Reshaping a minibinder against a phage integrase

A methionine stands out from one helix of our target, a phage integrase from an unclassified Synechococcus, with tyrosines and arginines for neighbours. The binder is a 68-residue miniprotein, and each round makes substitutions in the best design so far, the baseline. Every structure and outcome here is computed, and none is measured.

Target sequence: MSKQPKNSQPKSSIYALQDSEILELLAALPQSTMGRRYGFAFQLMATYGLRAAELRYLQVRNQESELWLRARRHGTEHSFRSSESCKLEAVPVVNIDGIPQEWNLVARVAMGERLPPLGSDSEASQHLESYLNDRPVWREVQNKALRFGEQAMVNSFRQRYACTAHNLCDTDGSTDTQL

Starting binder: MERIRRLMRALLEVPPGEEFQDLAAELYLELKAAGSKDADRQELVRTIFEKGEDVELVRRIIRIILAQ

Computed backbone of the complex, before any changes:
Amino acid sequence: MSKQPKNSQPKSSIYALQDSEILELLAALPQSTMGRRYGFAFQLMATYGLRAAELRYLQVRNQESELWLRARRHGTEHSFRSSESCKLEAVPVVNIDGIPQEWNLVARVAMGERLPPLGSDSEASQHLESYLNDRPVWREVQNKALRFGEQAMVNSFRQRYACTAHNLCDTDGSTDTQL
Amino acid sequence: MERIRRLMRALLEVPPGEEFQDLAAELYLELKAAGSKDADRQELVRTIFEKGEDVELVRRIIRIILAQ
Repeated sequence: MSKQPKNSQPKSSIYALQDSEILELLAALPQSTMGRRYGFAFQLMATYGLRAAELRYLQVRNQESELWLRARRHGTEHSFRSSESCKLEAVPVVNIDGIPQEWNLVARVAMGERLPPLGSDSEASQHLESYLNDRPVWREVQNKALRFGEQAMVNSFRQRYACTAHNLCDTDGSTDTQL
Repeated sequence: MERIRRLMRALLEVPPGEEFQDLAAELYLELKAAGSKDADRQELVRTIFEKGEDVELVRRIIRIILAQ
């Protein structure tokens, strides 16, 4: 049994990472400054459904209890989500026993933990993908995604969020995309 | 004017620490984007990726490249 069959995939054919694949990838990162920074980026994308370009526009509010995405100037990434800042909701990654992983991401953003180099807004996905492409574990995920006729890419961390949030909704049989 | 060579020179002068690692990560990405087939540059990419905390090793490879 490879995946939950309730996955109402968007028409984009982007592979949604399984939580076990996220955990395996994170465990395979080097225990180095660079590995920790990329791990932080991937944890944020998976947990909050963020695009790569959104990572540097995070704000902490309400005494370190809330994570928000800033509104930003309309630019090379067109519009992110809206002209207003929006509060982000966590969907924690869970281990094989269903236990939510406690990564303390809001606190780590509040403390200013550094992100990996993202370049411009339009370069951010490519920069993260370049790092992923050097990981053997990532290549295994890419091969698995191809067997489903899908593409694993850095946005697959965000796609995990979208698919997991949809499955938590009590809307059996629905194919609507929540994003 | 080659940004890669400027990053390499900066890595020879910046003290080890957070700034070194910031510049090393940028150099890594620039080298990957350039797609060079030069063996020393490819070794530098691997060294930053695998052993970036070993500042002296990274610098040694940079010196070899810049001496050419």

The starting binder cannot be placed reliably on the target. For its E18K variant, we'd expect weaker binding still. This charge reversal on helix 2 also leaves the binder unplaced, so no contacts explain the drop, and the baseline stays.

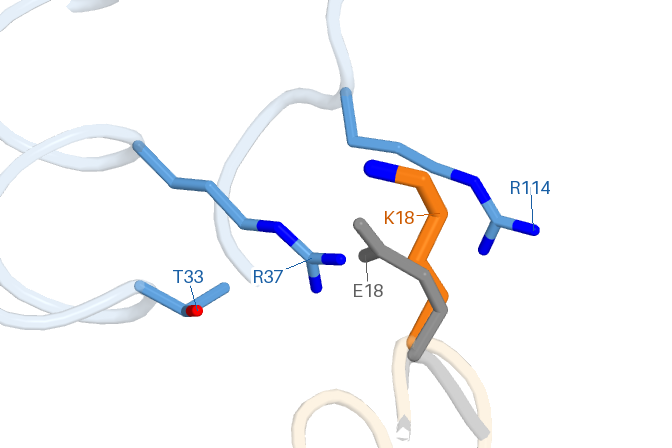
E18K near target T33, R37 and R114, with the old side chain gray, the new one orange and target residues blue. Only one of the repeated predictions is pictured each time, with dashes for its possible hydrogen bonds; the text follows the consensus of the predictions, so the two can differ.

As a result of Y28L, also on helix 2, predicted affinity is gained. The binder now takes up a defined position, with L28 against target M34. Leucine is a good nonpolar partner for methionine, and probably fits where the larger tyrosine does not. This becomes the baseline.

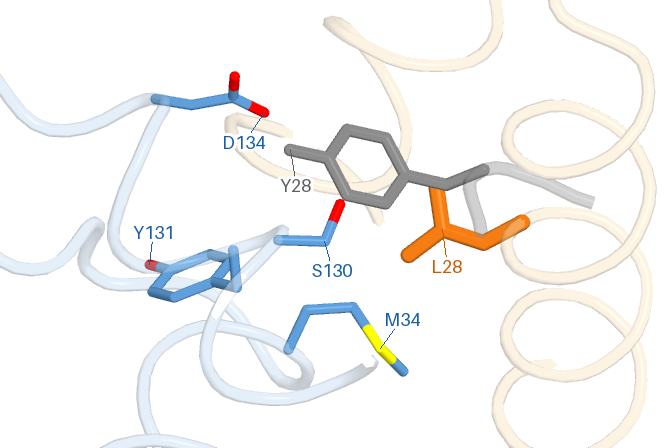
Y28L beside target M34, S130, Y131 and D134.

One would expect the A25D variant to bind far more weakly than the baseline. On helix 2, A25 nestles against target M34 and P117, and with aspartate the binder no longer docks convincingly. Burying a charge between nonpolar side chains is the likely cost, so alanine stays.

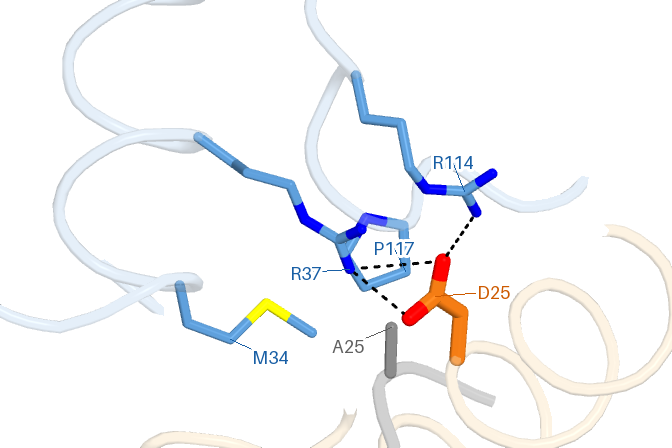
A25D among target M34, R37, R114 and P117.

Carrying E18Q, D22N and F49M, the modelled complex appears far less stable. In the baseline, binder E18 forms a salt bridge with target R37, and binder D22 with target R37 and R114, while F49 on helix 3 leans on target Y38 and Y131. The variant has no dependable placement and is dropped. Neutralizing two acids is a plausible cause, but this round cannot apportion blame.

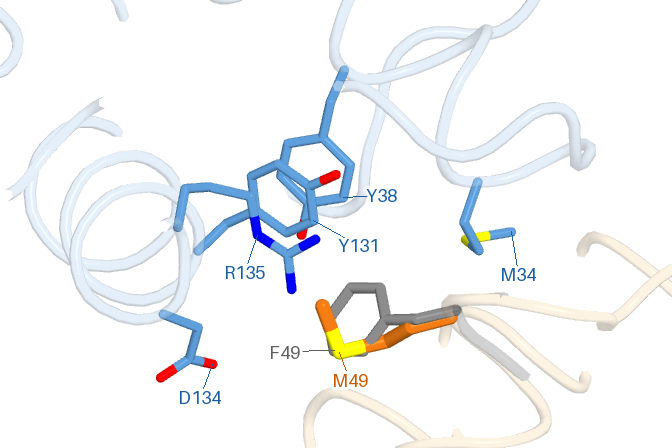
F49M, overlaid on the earlier pose, with target M34, Y38, Y131, D134 and R135.

The verdict on Q21E is reduced predicted binding. On helix 2, Q21 rests against target T33, and glutamate keeps that contact while adding a hydrogen bond to it. The contacts don't explain the loss, and the baseline keeps its glutamine.

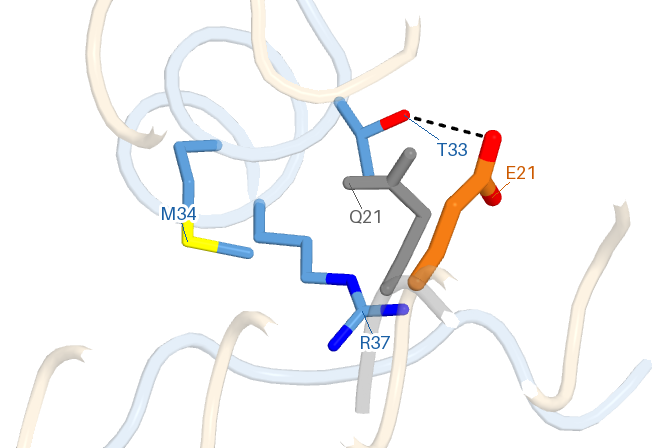
Q21E beside target T33, M34 and R37.

For the D22S variant, we'd expect binding to be much weaker than the baseline's. Serine cannot replace the salt bridges to target R37 and R114, and the binder's position becomes uncertain. An acid between these arginines seems to be an anchor, and it is retained.

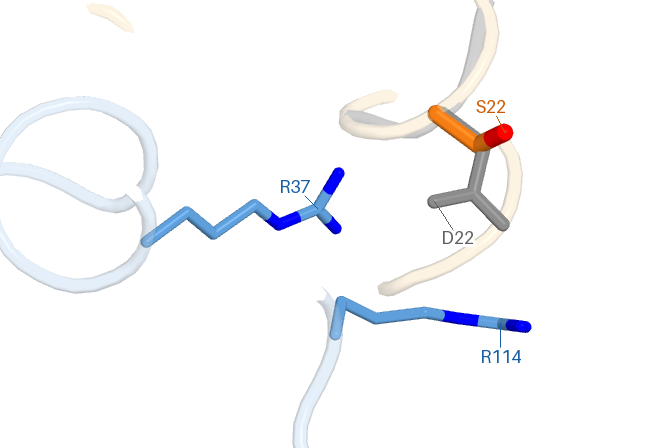
D22S, overlaid on the earlier pose, with target R37 and R114.

As a result of E53L, a great deal of predicted affinity is lost. From a binder loop, E53 hydrogen-bonds to target T33 and pairs with target R36. Leucine can do neither, which probably explains why the variant finds no clear docking position. It is discarded.

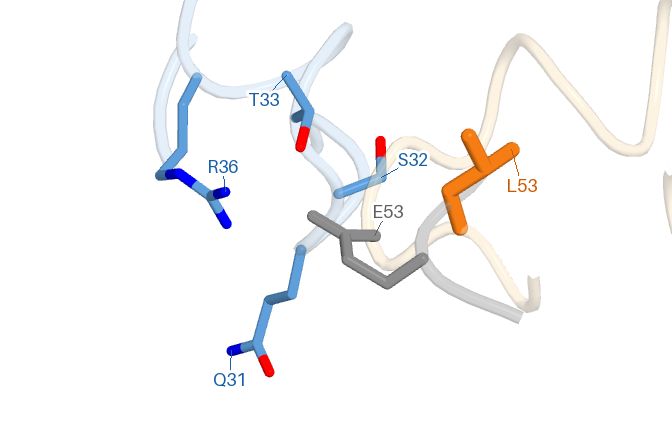
E53L, overlaid on the earlier pose, with target Q31, S32, T33 and R36.

One would expect the F49D variant to bind far more tightly than the baseline. Aspartate gives up the ring's contact with target Y38 but keeps the backbone hydrogen bond to target S32 and the contact with Y131. It adds a hydrogen bond to that tyrosine and a salt bridge to target R135, while binder I48 comes against target M34. What looks like a berth for an aromatic ring apparently rewards a partner for its polar groups more. F49D joins the baseline.

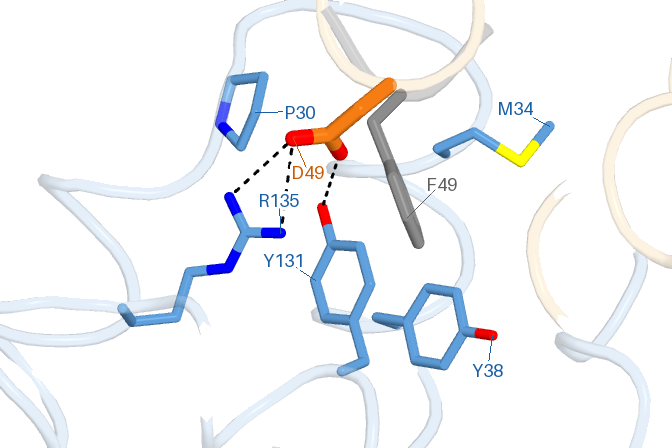
F49D among target P30, M34, Y38, Y131 and R135.

Carrying D22T, K32V and E53Y, the modelled complex appears much less stable. Three charged binder residues go at once: D22 with its bridges to target R37 and R114, K32 on helix 2 with its links to target S130 and D134, and E53 with its hold on target S32, T33 and R36. Any of these losses could contribute to the now uncertain docking, and none of the substitutions is kept.

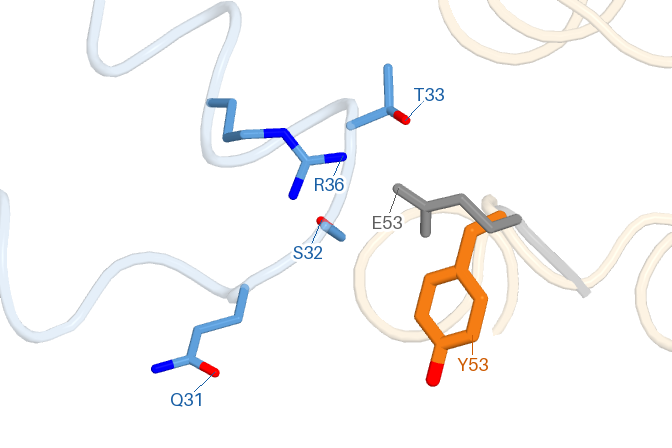
E53Y, overlaid on the earlier pose, with target Q31, S32, T33 and R36.

The verdict on E53K is sharply reduced predicted binding. Lysine puts a positive charge where glutamate engages target T33 and R36, and the binder loses its defined placement. Repulsion may contribute, but neutral leucine also fares badly, so losing the carboxylate may be enough. Glutamate stays.

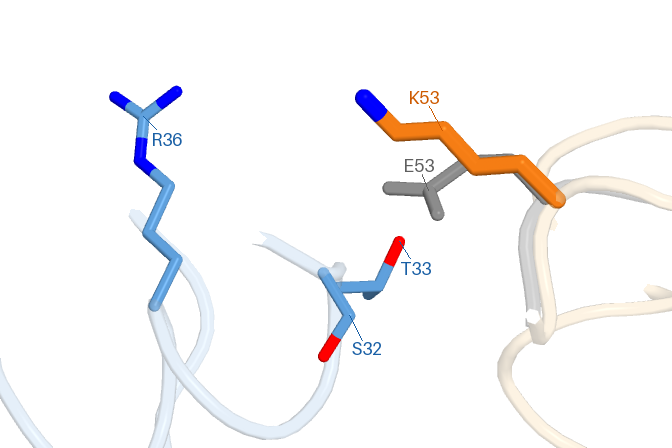
E53K near target S32, T33 and R36.

For the E18S variant, we'd expect weaker binding than the baseline's. Binder E18 lies against target R114 at this stage, whereas serine only grazes that arginine and target R37. A long acidic side chain probably suits this basic patch, which also fits the lysine result. The baseline is unchanged.

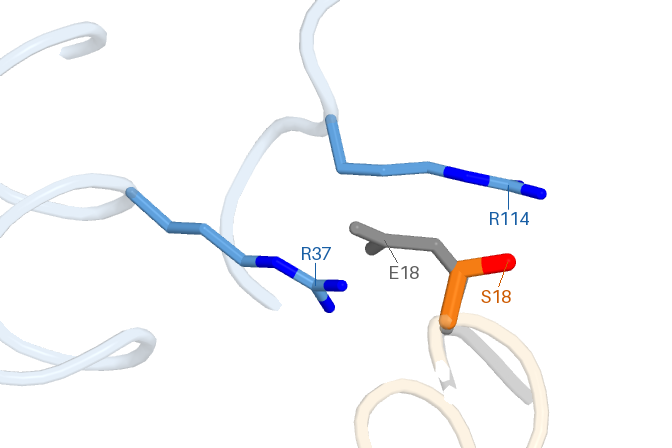
E18S near target R37 and R114.

As a result of D49I, predicted affinity falls steeply. Isoleucine preserves the backbone bond to target S32 and still touches target Y131, but loses the hydrogen bond to that tyrosine and the bridge to target R135. Binder K32 and I48 also let go of target S130 and M34, respectively. Binder E50 picks up the arginine and binder L29 reaches target G119, evidently without making up the difference. Aspartate stays.

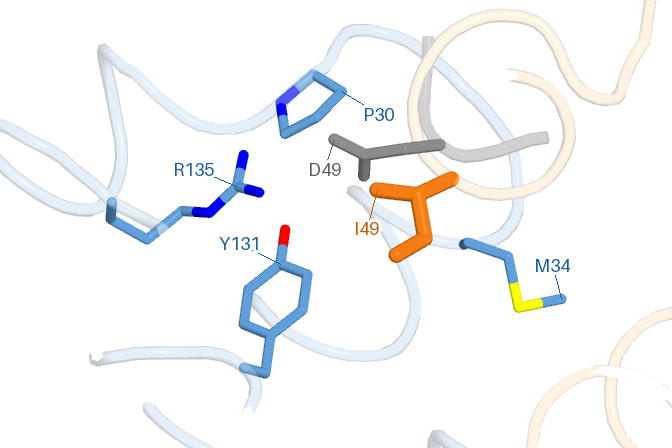
D49I among target P30, M34, Y131 and R135.

One would expect the variant with Q21E, L29V and G35R to bind more tightly than the baseline. Binder E21 now bridges to target R37, and V29 on helix 2 keeps leucine's contacts with target P117 and H127. In a binder loop where glycine makes no lasting contact, R35 pairs with target D134. Binder K32 gives up that aspartate and its hydrogen bond to target S130, and settles against target Y131. Binder E26 and D49 gain contacts with target P117 and P30, respectively. All three substitutions are carried forward, but none can be credited separately, particularly as Q21E alone is unfavorable on an earlier baseline.

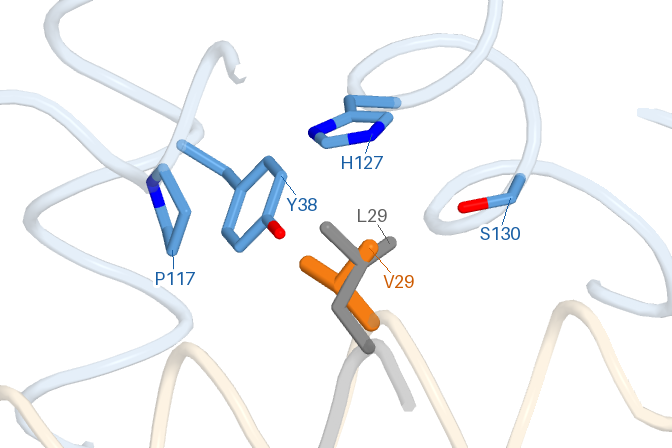
L29V among target Y38, P117, H127 and S130.

Carrying D49E, the modelled complex appears far less stable than this new baseline. Glutamate still bridges to target R135, but loses the hydrogen bond to target Y131 and brings its charge close to target D134. Packing along binder helix 2 shifts as well. The extra methylene seems to carry the carboxylate past its best position, and aspartate is kept.

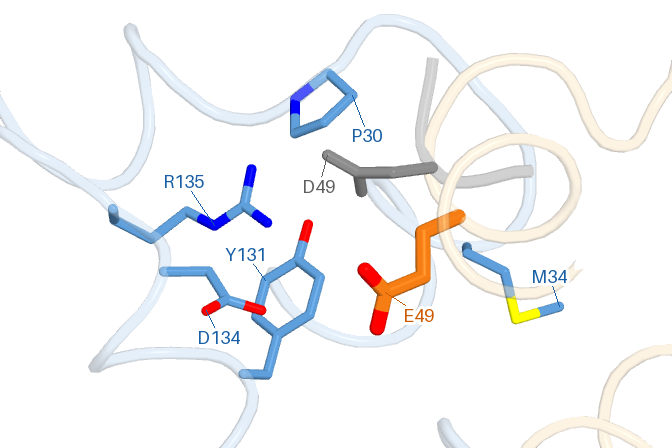
D49E among target P30, M34, Y131, D134 and R135.

The verdict on E21R, E26A and R35F together is greatly reduced predicted binding. They remove the binder side chains that pair with target R37, touch target P117 and pair with target D134, and no reliable placement remains. An arginine facing target R37 may add repulsion, though the effects cannot be separated. The baseline stands.

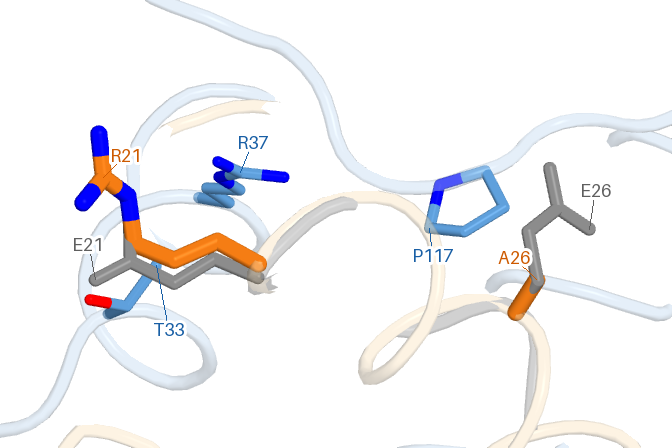
E21R and E26A, overlaid on the earlier pose, with target T33, R37 and P117.

For the E53D variant, we'd expect binding to be weaker than the baseline's. Locally it looks attractive: aspartate keeps the hydrogen bond to target T33, adds another to its backbone and bridges to target R36. Elsewhere, binder K32 regains its polar links to target S130 and D134, but binder R35 loses that aspartate, and binder L28 and K32 both leave target Y131. The shorter acid may pull the binder off its packing, although the contacts don't settle this. Glutamate is retained.

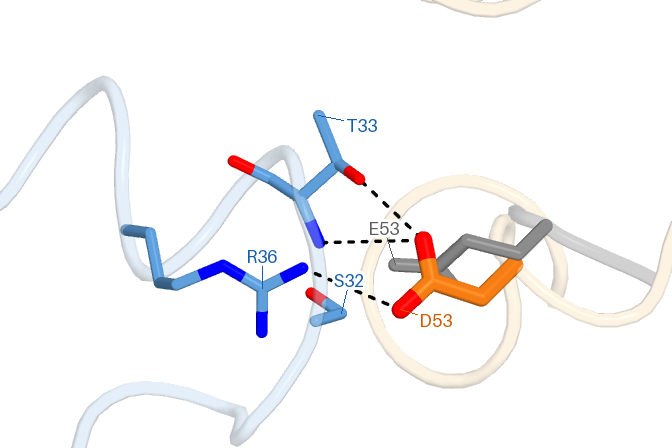
E53D beside target S32, T33 and R36.

The best design overall therefore carries Q21E, Y28L, L29V, G35R and F49D. It has a confidently modelled interface and is predicted to bind far better than the start.

Final binder: MERIRRLMRALLEVPPGEEFEDLAAELLVELKAARSKDADRQELVRTIDEKGEDVELVRRIIRIILAQ

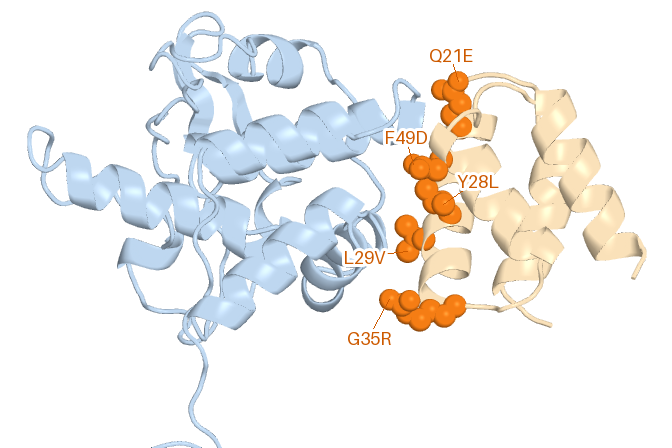
The final complex, with the target pale blue, the binder pale orange and side chains that differ from the start as orange spheres.

Against this target, the predictions favor a compact nonpolar centre surrounded by matched charges. Binder A25, L28, V29 and I48 cover the surface around target M34 and P117, with alanine preferred to aspartate at position 25 and leucine to tyrosine at 28. Binder E18 and especially D22 supply the acids that suit target R37 and R114. Binder E21 joins them, and binder R35 meets target D134, though these two are supported only in combination with V29.

The predictions also favor aspartate at binder position 49, where it engages both target Y131 and R135, and glutamate at 53, beside target T33. They argue against removing the acids at binder positions 18, 22, 49 and 53, and against treating aspartate and glutamate as interchangeable: at both 49 and 53, length matters as well as charge.